The target is large ribosomal subunit protein uL24 from Methylorubrum extorquens: MAAKIKKGDTVVVLTGRDAGRSGEVIQVMPKEDKAFVRGVNLVKKHQRQTQNQEGGIISKEAAIQLSNIAVADANGKPTRVGFRILDDGRKVRFAKTTGDQIDG

The starting design is a 93-residue minibinder: DDEYLSEEFRERLQKALAEALLDVQDAMIERGYSEDETYAVMMDWNKIMARTPLAYAADKFIEFLRSFGLDEIADAFEREVEENPENYYDYNQ

Predicted complex (target, then binder):
Amino acid sequence: MAAKIKKGDTVVVLTGRDAGRSGEVIQVMPKEDKAFVRGVNLVKKHQRQTQNQEGGIISKEAAIQLSNIAVADANGKPTRVGFRILDDGRKVRFAKTTGDQIDG
Amino acid sequence: DDEYLSEEFRERLQKALAEALLDVQDAMIERGYSEDETYAVMMDWNKIMARTPLAYAADKFIEFLRSFGLDEIADAFEREVEENPENYYDYNQ
């Protein structure tokens, strides 16, 4: 369910070649159940030269399955998120590992 | 070498194992393990999985869980595999 992971979250990769790596979510693709995470799942891409950019081979993030990542808790470790309603009515995420609130 | 396995199977297996790791984390926390202990188990598994052909990953995960004394969790995962074998084994033609 894509609602648990949002753009800007710090996440930890759970499995695969990048397991244990952390990064900020750049974009979520909820229909595809995938996300782009800064510095994770880097692939090489041929980029054509343009007026403003030099061409050649660059590294760029490829999409990673949302199931392969989890939100990082305050200790930088992967956690499932829960939800709670604050006294002012806001619905916020919390880390199940530490109990700490994730949303600021 | 896992190149003969379909991308769809690889994605299903990785999803199922990632979810199983979070289930293990939840079960360990409920039993009083520290956050450091749960993380260590998750990272140790990933070191093993990196050396394990995907065709054997589910069997190896069960063996791994039992080696940590997590027999109830291993039993639950075995039931999950028995109920959903297509997520863990490639029964291709």
């Amino acid at each position: 369910m894509a609602a648990k992971i949002k753009k800007g979250d710090t996440v930890v990769v759970l499995t695969g070649r990048d397991a244990g790596r952390s990064g900020e979510v750049i974009q979520v693709m909820p229909k595809e159940d995938k996300a782009f995470v800064r510095g994770v799942n880097l692939v090489k891409k041929h980029q054509r030269q343009t007026q403003n950019q030099e061409g050649g081979i660059i590294s760029k993030e490829a999409a990673i399955q949302l199931s392969n990542i989890a939100v990082a808790d305050a200790n930088g470790k992967p956690t499932r998120v829960g939800f709670r309603i604050l006294d002012d009515g806001r619905k916020v995420r919390f880390a199940k590992t530490t109990g700490d609130q994730i949303d600021g | 070498d896992d190149e003969y396995l379909s991308e769809e199977f690889r994605e299903r297996l990785q999803k199922a194992l990632a979810e199983a790791l979070l289930d293990v984390q939840d079960a360990m926390i409920e039993r009083g393990y520290s956050e450091d202990e749960t993380y260590a188990v998750m990272m140790d598994w990933n070191k093993i999985m990196a050396r394990t052909p995907l065709a054997y990953a589910a069997d190896k995960f069960i063996e791994f869980l039992r080696s940590f004394g997590l027999d109830e969790i291993a039993d639950a995962f075995e039931r999950e595999v028995e109920e959903n074998p297509e997520n863990y084994y490639d029964y291709n033609q």

The site consists mostly of target loops, and the binder meets it with two helices. Helix 1 runs past the target's K34, Q65, S67, L14, R80 and T97. Helix 2 faces the target's D73, N75, K77 and P78 at one end, and T15, A19 and G20 at the other. All structures and changes in binding described here come from computation, with nothing measured. Each round makes its swaps in the current lead, the best design so far, and is judged against it.

Round 1 tries Q14→E/E35→L. If you make these swaps, predicted binding goes up. On helix 1, the binder's Q14 only grazes the target's T15 and N68, whereas E14 rests against T15 and hydrogen-bonds to N68. On helix 2, the binder's E35 contacts the target's N75 and K77 but sits near the like charge of D73. Leucine removes that charge and lies against the target's T97. The binder's Y39 also gains hydrogen bonds to the target's D73 and N75, although helix 2 loses some contacts elsewhere. Either swap could be responsible, and both are carried forward.

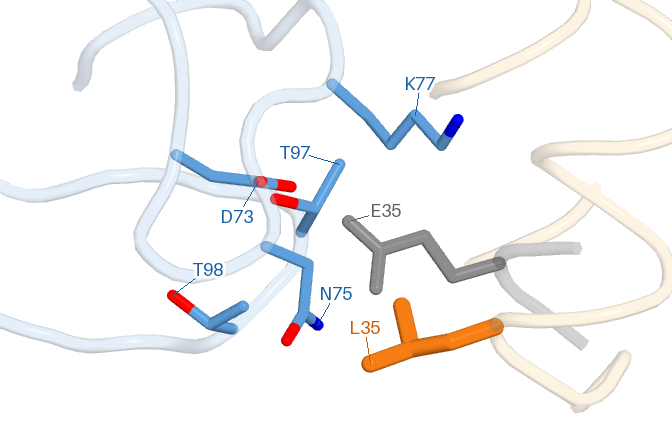
The binder's E35→L swap, with the old side chain in gray, the new one in orange and the target's D73, N75, K77, T97 and T98 in blue. Dashes in these pictures mark polar contacts in a single prediction; the description keeps to bonds found in a majority of the models.

Round 2 tries E11→S on helix 1. According to the prediction, this makes the binder no better or worse at holding the target. Glutamate forms a salt bridge with the target's K34 and contacts Q65, while serine keeps just a hydrogen bond to Q65. The salt bridge appears dispensable, as charge pairs exposed to water often are. The lead keeps E11.

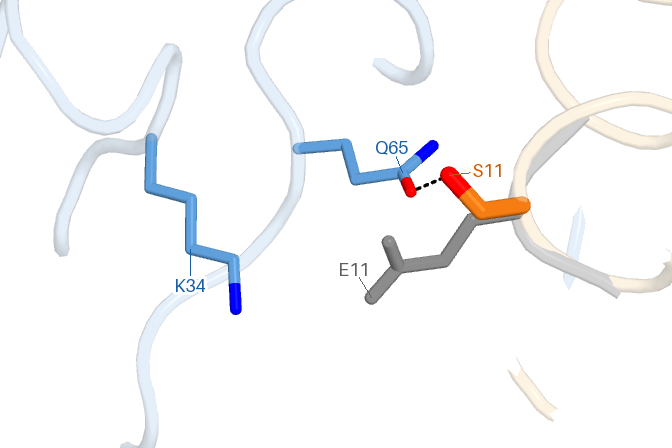
E11→S beside the target's K34 and Q65.

Round 3 tries E14→K. Relative to the current lead, this gives a much poorer predicted binder. Lysine still lies against the target's T15, but the hydrogen bond to N68 disappears, and the binder's E11 loses its contacts with the target's K34 and Q65. A long, positive side chain may unsettle this end of helix 1. E14 stays.

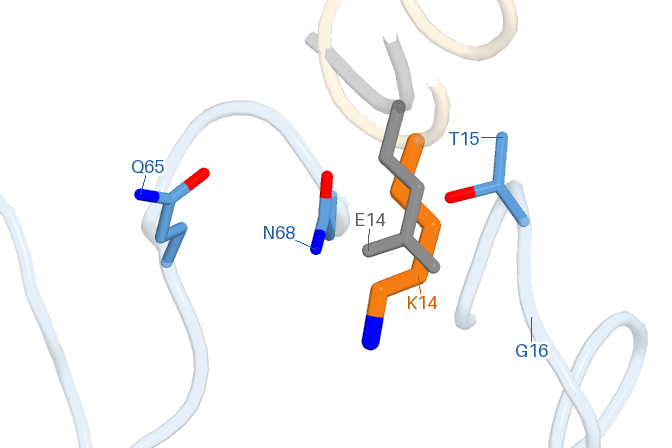
E14→K with the target's T15, G16, Q65 and N68.

Round 4 tries K15→L on helix 1. Against the target, this variant is predicted to perform far worse than the current lead. Lysine rests on the target's S67, and with leucine the model finds no reliable placement for the binder. A branched hydrocarbon may suit this polar spot poorly, but that single contact hardly explains so large a loss. K15 stays.

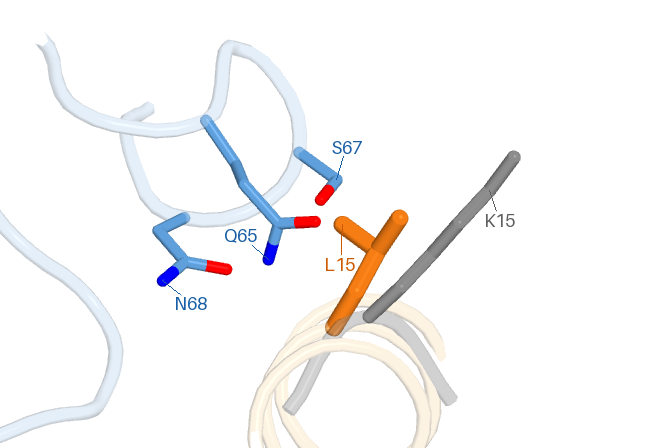
K15→L, laid onto the earlier design's pose, with the target's Q65, S67 and N68.

Round 5 tries L22→F/D23→E, both on helix 1. For this variant, the computed strength of binding shrinks sharply. The binder's L22 lies against the target's L14 and R80, and phenylalanine reaches A70, P78 and T79 as well. The binder's D23 forms a salt bridge with the target's R80, which the longer glutamate only brushes. Further along the helix, the binder's E11, E14 and A18 lose contacts. Perhaps the ring props the helix away from the target, though the swaps cannot be separated. Neither is kept.

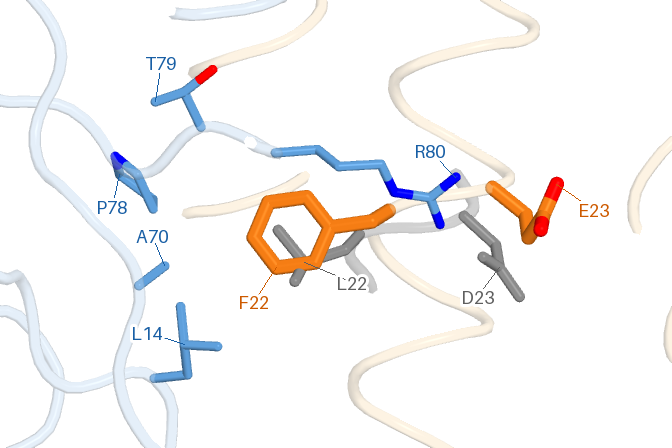
L22→F/D23→E among the target's L14, A70, P78, T79 and R80.

Round 6 tries Y39→E/N46→K on helix 2. If you make this pair of swaps, predicted binding goes down steeply. In the lead, the binder's Y39 hydrogen-bonds to the target's D73 and N75 and lies against K77, while the binder's N46 touches the target's A19. The variant has no dependable bound arrangement. Glutamate could bring a like charge toward D73, and lysine could put a charge on a largely nonpolar patch. Either might do the harm, and both are dropped.

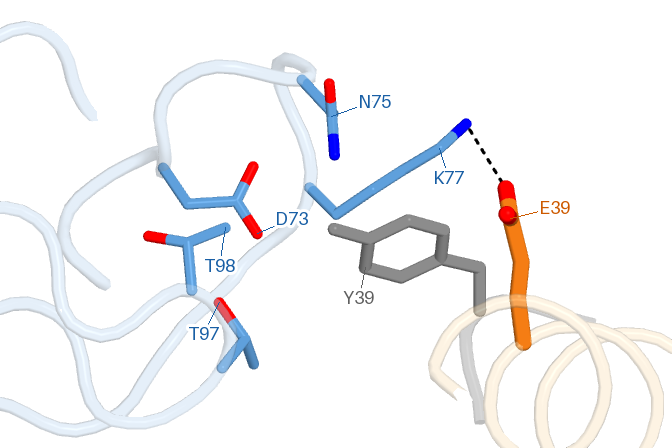
Y39→E with the target's D73, N75, K77, T97 and T98.

Round 7 tries Y39→N. According to the prediction, this makes the binder much worse at holding the target. Asparagine still touches the target's K77 but loses the hydrogen bonds to D73 and N75. With the position now changed in isolation, we can infer that polarity is not enough: tyrosine's ring probably supplies both a packing surface and the reach to deliver its hydroxyl. Y39 stays.

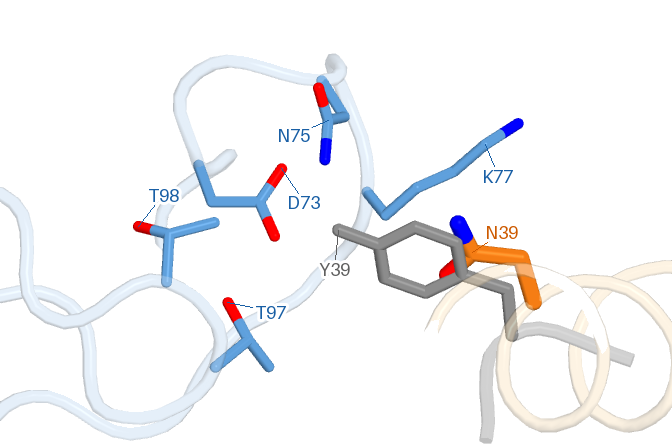
Y39→N with the target's D73, N75, K77, T97 and T98.

Round 8 tries D26→R/L35→I. Relative to the current lead, these swaps make a far poorer predicted binder. In the lead, D26 on helix 1 forms a salt bridge with the target's R80, and L35 rests on the target's T97. The variant cannot be placed with confidence. Setting one arginine opposite another is a plausible cause, but a contribution from isoleucine cannot be excluded. Neither swap is kept.

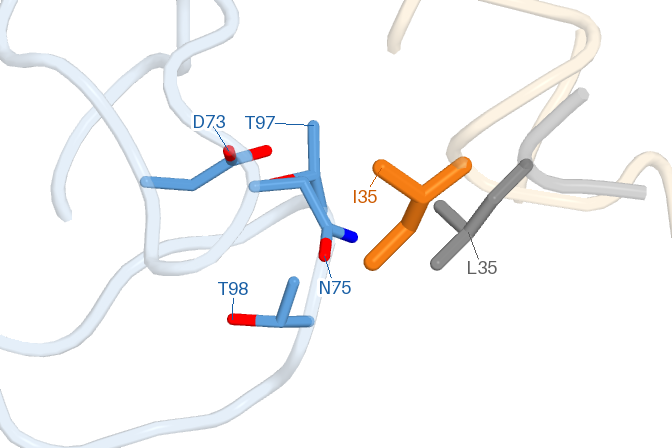
L35→I, laid onto the earlier design's pose, with the target's D73, N75, T97 and T98.

Round 9 tries N46→L. Against the target, this variant is predicted to perform better than the current lead. Where asparagine touches the target's A19, leucine settles against the target's L14 and G20, and the binder's Y39 picks up a contact with the target's T97. The likely benefit is that a hydrophobic side chain now covers a nonpolar patch, and leucine also favors a helix more than asparagine does. L46 joins the lead.

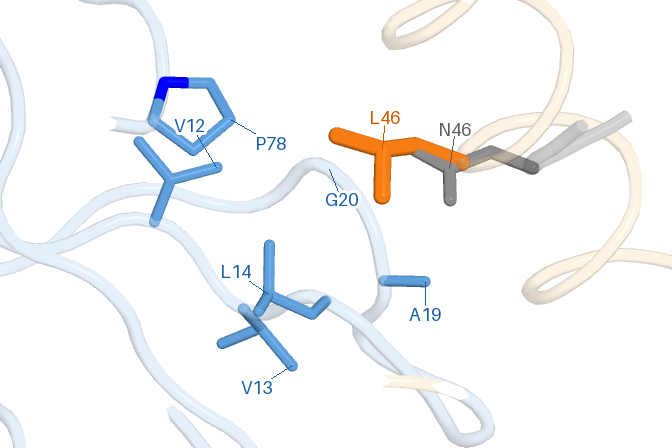
N46→L with the target's V12, V13, L14, A19, G20 and P78.

Round 10 tries E11→Q. For this variant, the predicted strength of binding persists. In the current lead, glutamate simply rests against the target's Q65. Glutamine does the same and adds a backbone hydrogen bond with that residue, to no evident benefit. As with serine, the negative charge seems unnecessary. The lead keeps E11.

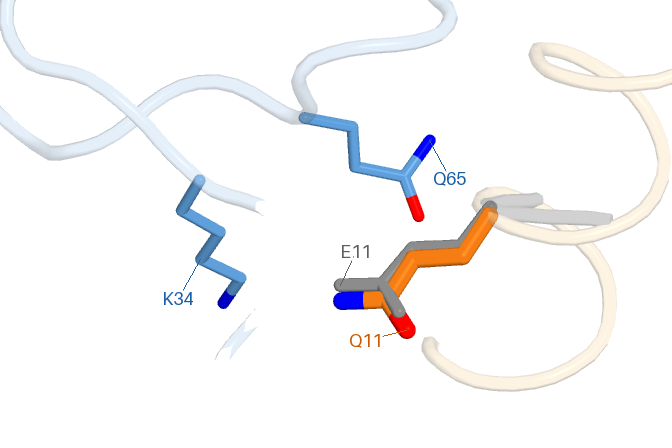
E11→Q beside the target's K34 and Q65.

Round 11 tries D26→W. If you make this swap, predicted binding falls a long way. Aspartate pairs with the target's R80, and the tryptophan variant yields no trustworthy model of the complex. Both replacements tried here remove the negative charge and add bulk, so a small acidic residue appears to suit the position, though we cannot tell whether charge or size matters more. D26 stays.

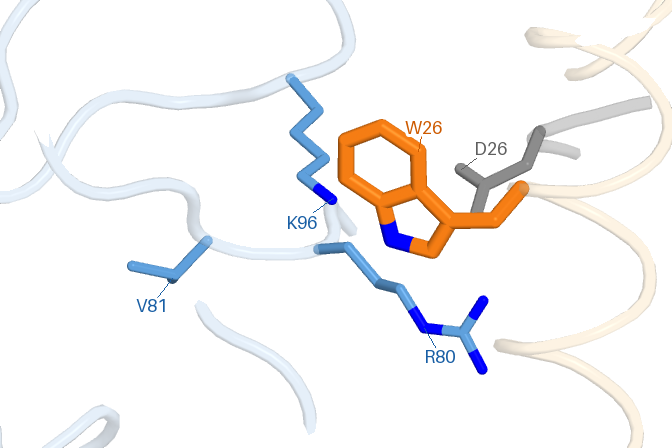
D26→W, laid onto the earlier design's pose, with the target's R80, V81 and K96.

Round 12 tries A50→W on helix 2. According to the prediction, this makes the binder worse at holding the target. Alanine sits against the target's A19, while tryptophan lies on R17 and D18 instead. A large hydrophobic ring on these charged loop residues may be a poor exchange for a small, close fit. A50 stays.

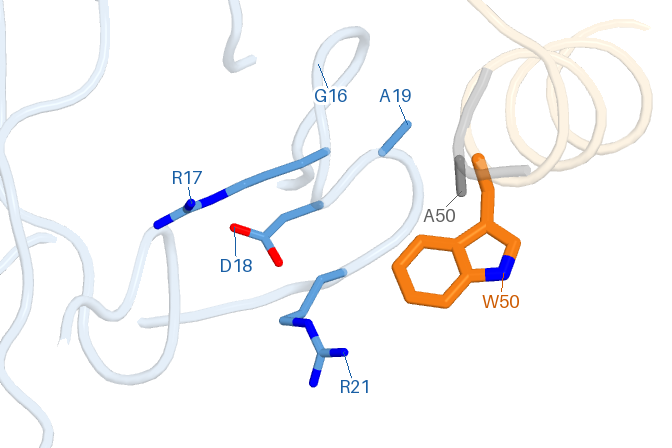
A50→W with the target's G16, R17, D18, A19 and R21.

Round 13 tries D23→N. Relative to the current lead, this makes a better predicted binder. The salt bridge to the target's R80 becomes a hydrogen bond. Around it, the binder's Q25 gains a hydrogen bond to the R80 backbone, D26 packs against R80 and M43 meets the target's P78, while the binder's E19 loses a backbone hydrogen bond with R80. With the binder's acidic E19 and D26 already nearby, a neutral amide may ease the crowding of charge and let the neighbors fit more closely. N23 joins the lead.

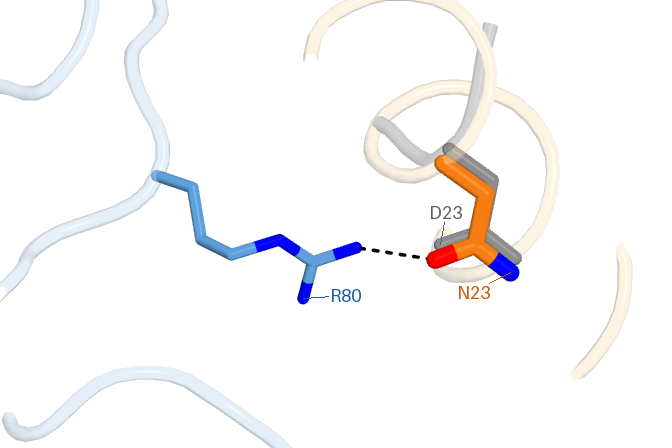
D23→N beside the target's R80.

Round 14 tries E14→H/M49→T. Against the target, this variant is predicted to perform on par with the current lead. Histidine gives up the hydrogen bond to the target's N68 but forms one to T15 and keeps the packing there. On helix 2, M49 lies over the target's T15 and A19, a loop that threonine only skims. The swaps may each be neutral or may offset one another, but the N68 bond does not look indispensable. Neither is adopted.

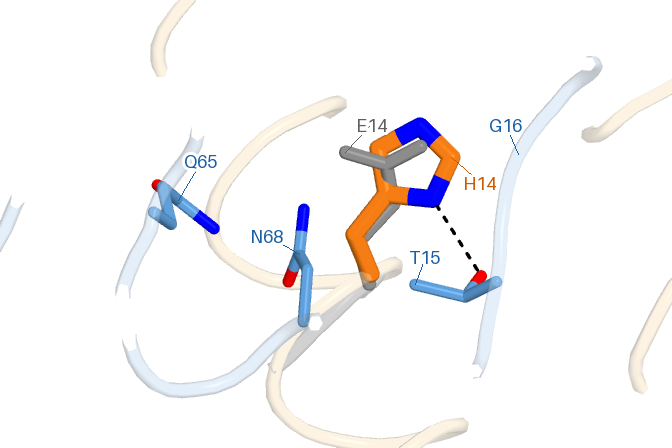
E14→H with the target's T15, G16, Q65 and N68.

Round 15 returns to E11→S, now in a lead carrying L46 and N23. For this variant, the computed strength of binding holds steady. Serine replaces glutamate's packing on the target's Q65 with a hydrogen bond, so a short polar residue again seems sufficient. The lead is unchanged.

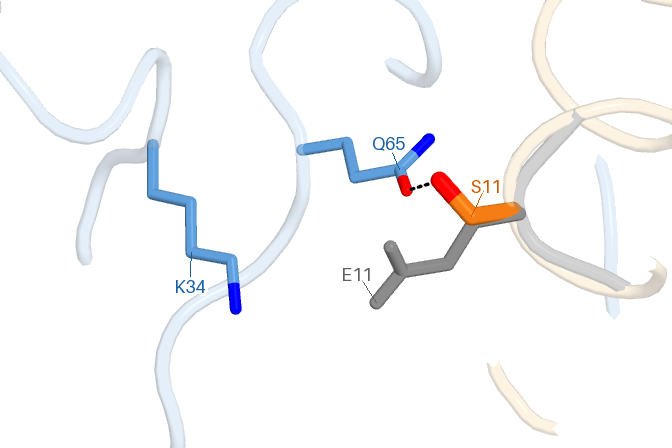
E11→S near the target's K34 and Q65.

Round 16 tries L35→T. If you make this swap, predicted binding stays put. Leucine rests on the target's T97 and threonine scarcely reaches it, so that packing seems to contribute little. If position 35 helped in round 1, removing the glutamate near the target's D73 is the likelier reason. The lead keeps L35.

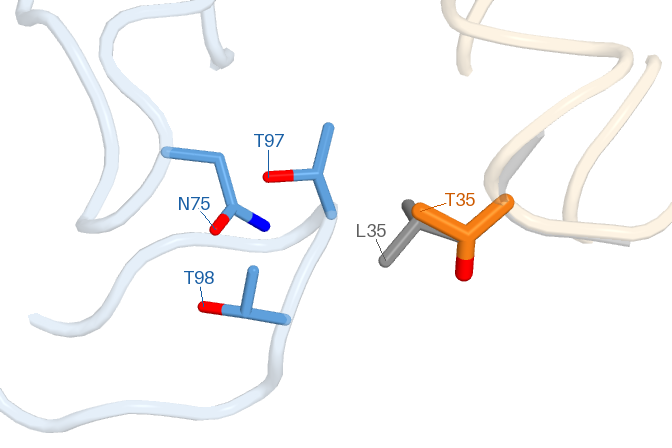
L35→T with the target's N75, T97 and T98.

Round 17 tries M42→F on helix 2. According to the prediction, the binder holds the target neither better nor worse. Methionine lies against the target's P78, and phenylalanine keeps that contact while extending to the target's L14. This nonpolar spot appears to accept either side chain without rewarding the added contact. M42 stays.

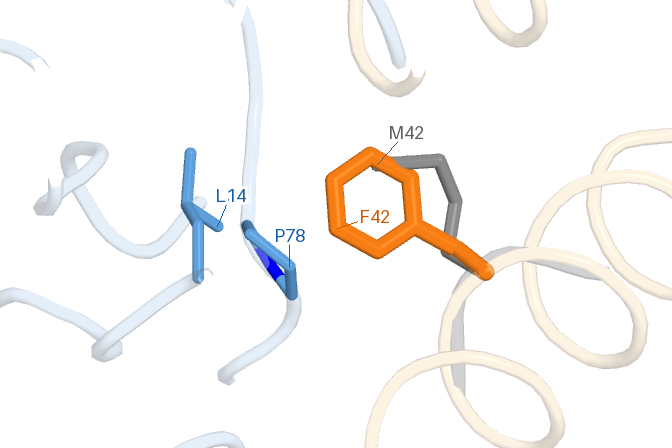
M42→F with the target's L14 and P78.

Round 18 repeats E11→Q in the present background. Relative to the current lead, it gives an equivalent predicted binder. Glutamine again keeps the packing on the target's Q65 and adds a backbone hydrogen bond, which supports reading this position as tolerant. E11 stays.

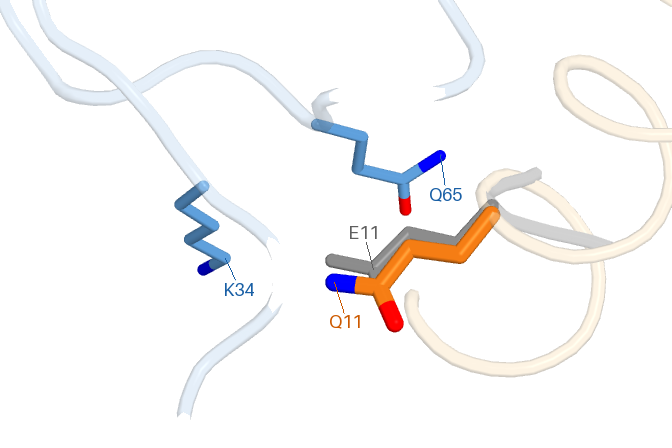
E11→Q near the target's K34 and Q65.

Round 19 tries E14→Q/Y39→F. Against the target, this variant is predicted to perform far worse than the current lead. In the lead, E14 contacts the target's T15 and N68, and Y39 hydrogen-bonds to the target's D73 and N75 while also lying against K77 and T97. No convincing bound position emerges for the variant. Phenylalanine lacks the hydroxyl behind those bonds, which fits the other losses at position 39, but the return to the starting Q14 may share the blame. Neither swap is kept.

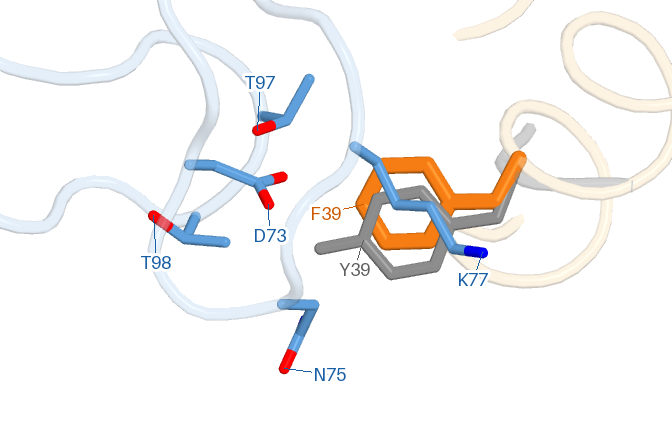
Y39→F with the target's D73, N75, K77, T97 and T98.

The best design overall is the lead from round 13, carrying Q14→E/D23→N/E35→L/N46→L. It is predicted to bind far better than the starting design, and its interface is modelled with confidence: DDEYLSEEFRERLEKALAEALLNVQDAMIERGYSLDETYAVMMDWLKIMARTPLAYAADKFIEFLRSFGLDEIADAFEREVEENPENYYDYNQ

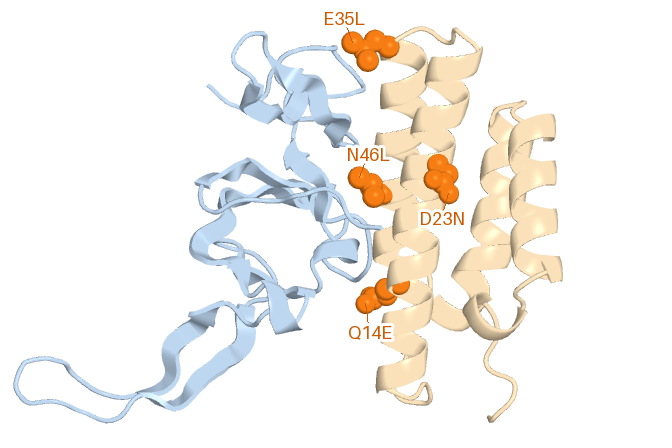
The final complex, with the target in pale blue, the binder in pale orange and the side chains that differ from the start as orange spheres.

What does this target want from a binder? On helix 2, the predictions favor tyrosine at position 39, with its hydroxyl reaching the target's D73 and N75, and leucine at 46, covering the target's L14, A19 and G20. They favor a small residue at 50 over tryptophan. Position 42 accepts methionine or phenylalanine against the target's P78, and position 35 accepts leucine or threonine, probably best left without a negative charge near the target's D73.

On helix 1, the predictions favor aspartate at 26 and neutral asparagine at 23, both facing the target's R80, along with lysine at 15 against the target's S67. Leucine remains the safer choice at 22, though phenylalanine was tried only alongside another swap. Position 14 is served by glutamate, and perhaps histidine, against the target's T15, while position 11 takes glutamate, glutamine or serine alike. The changes to avoid, on these predictions, are lysine at 14, leucine at 15, bulky replacements for D26 and the loss of Y39.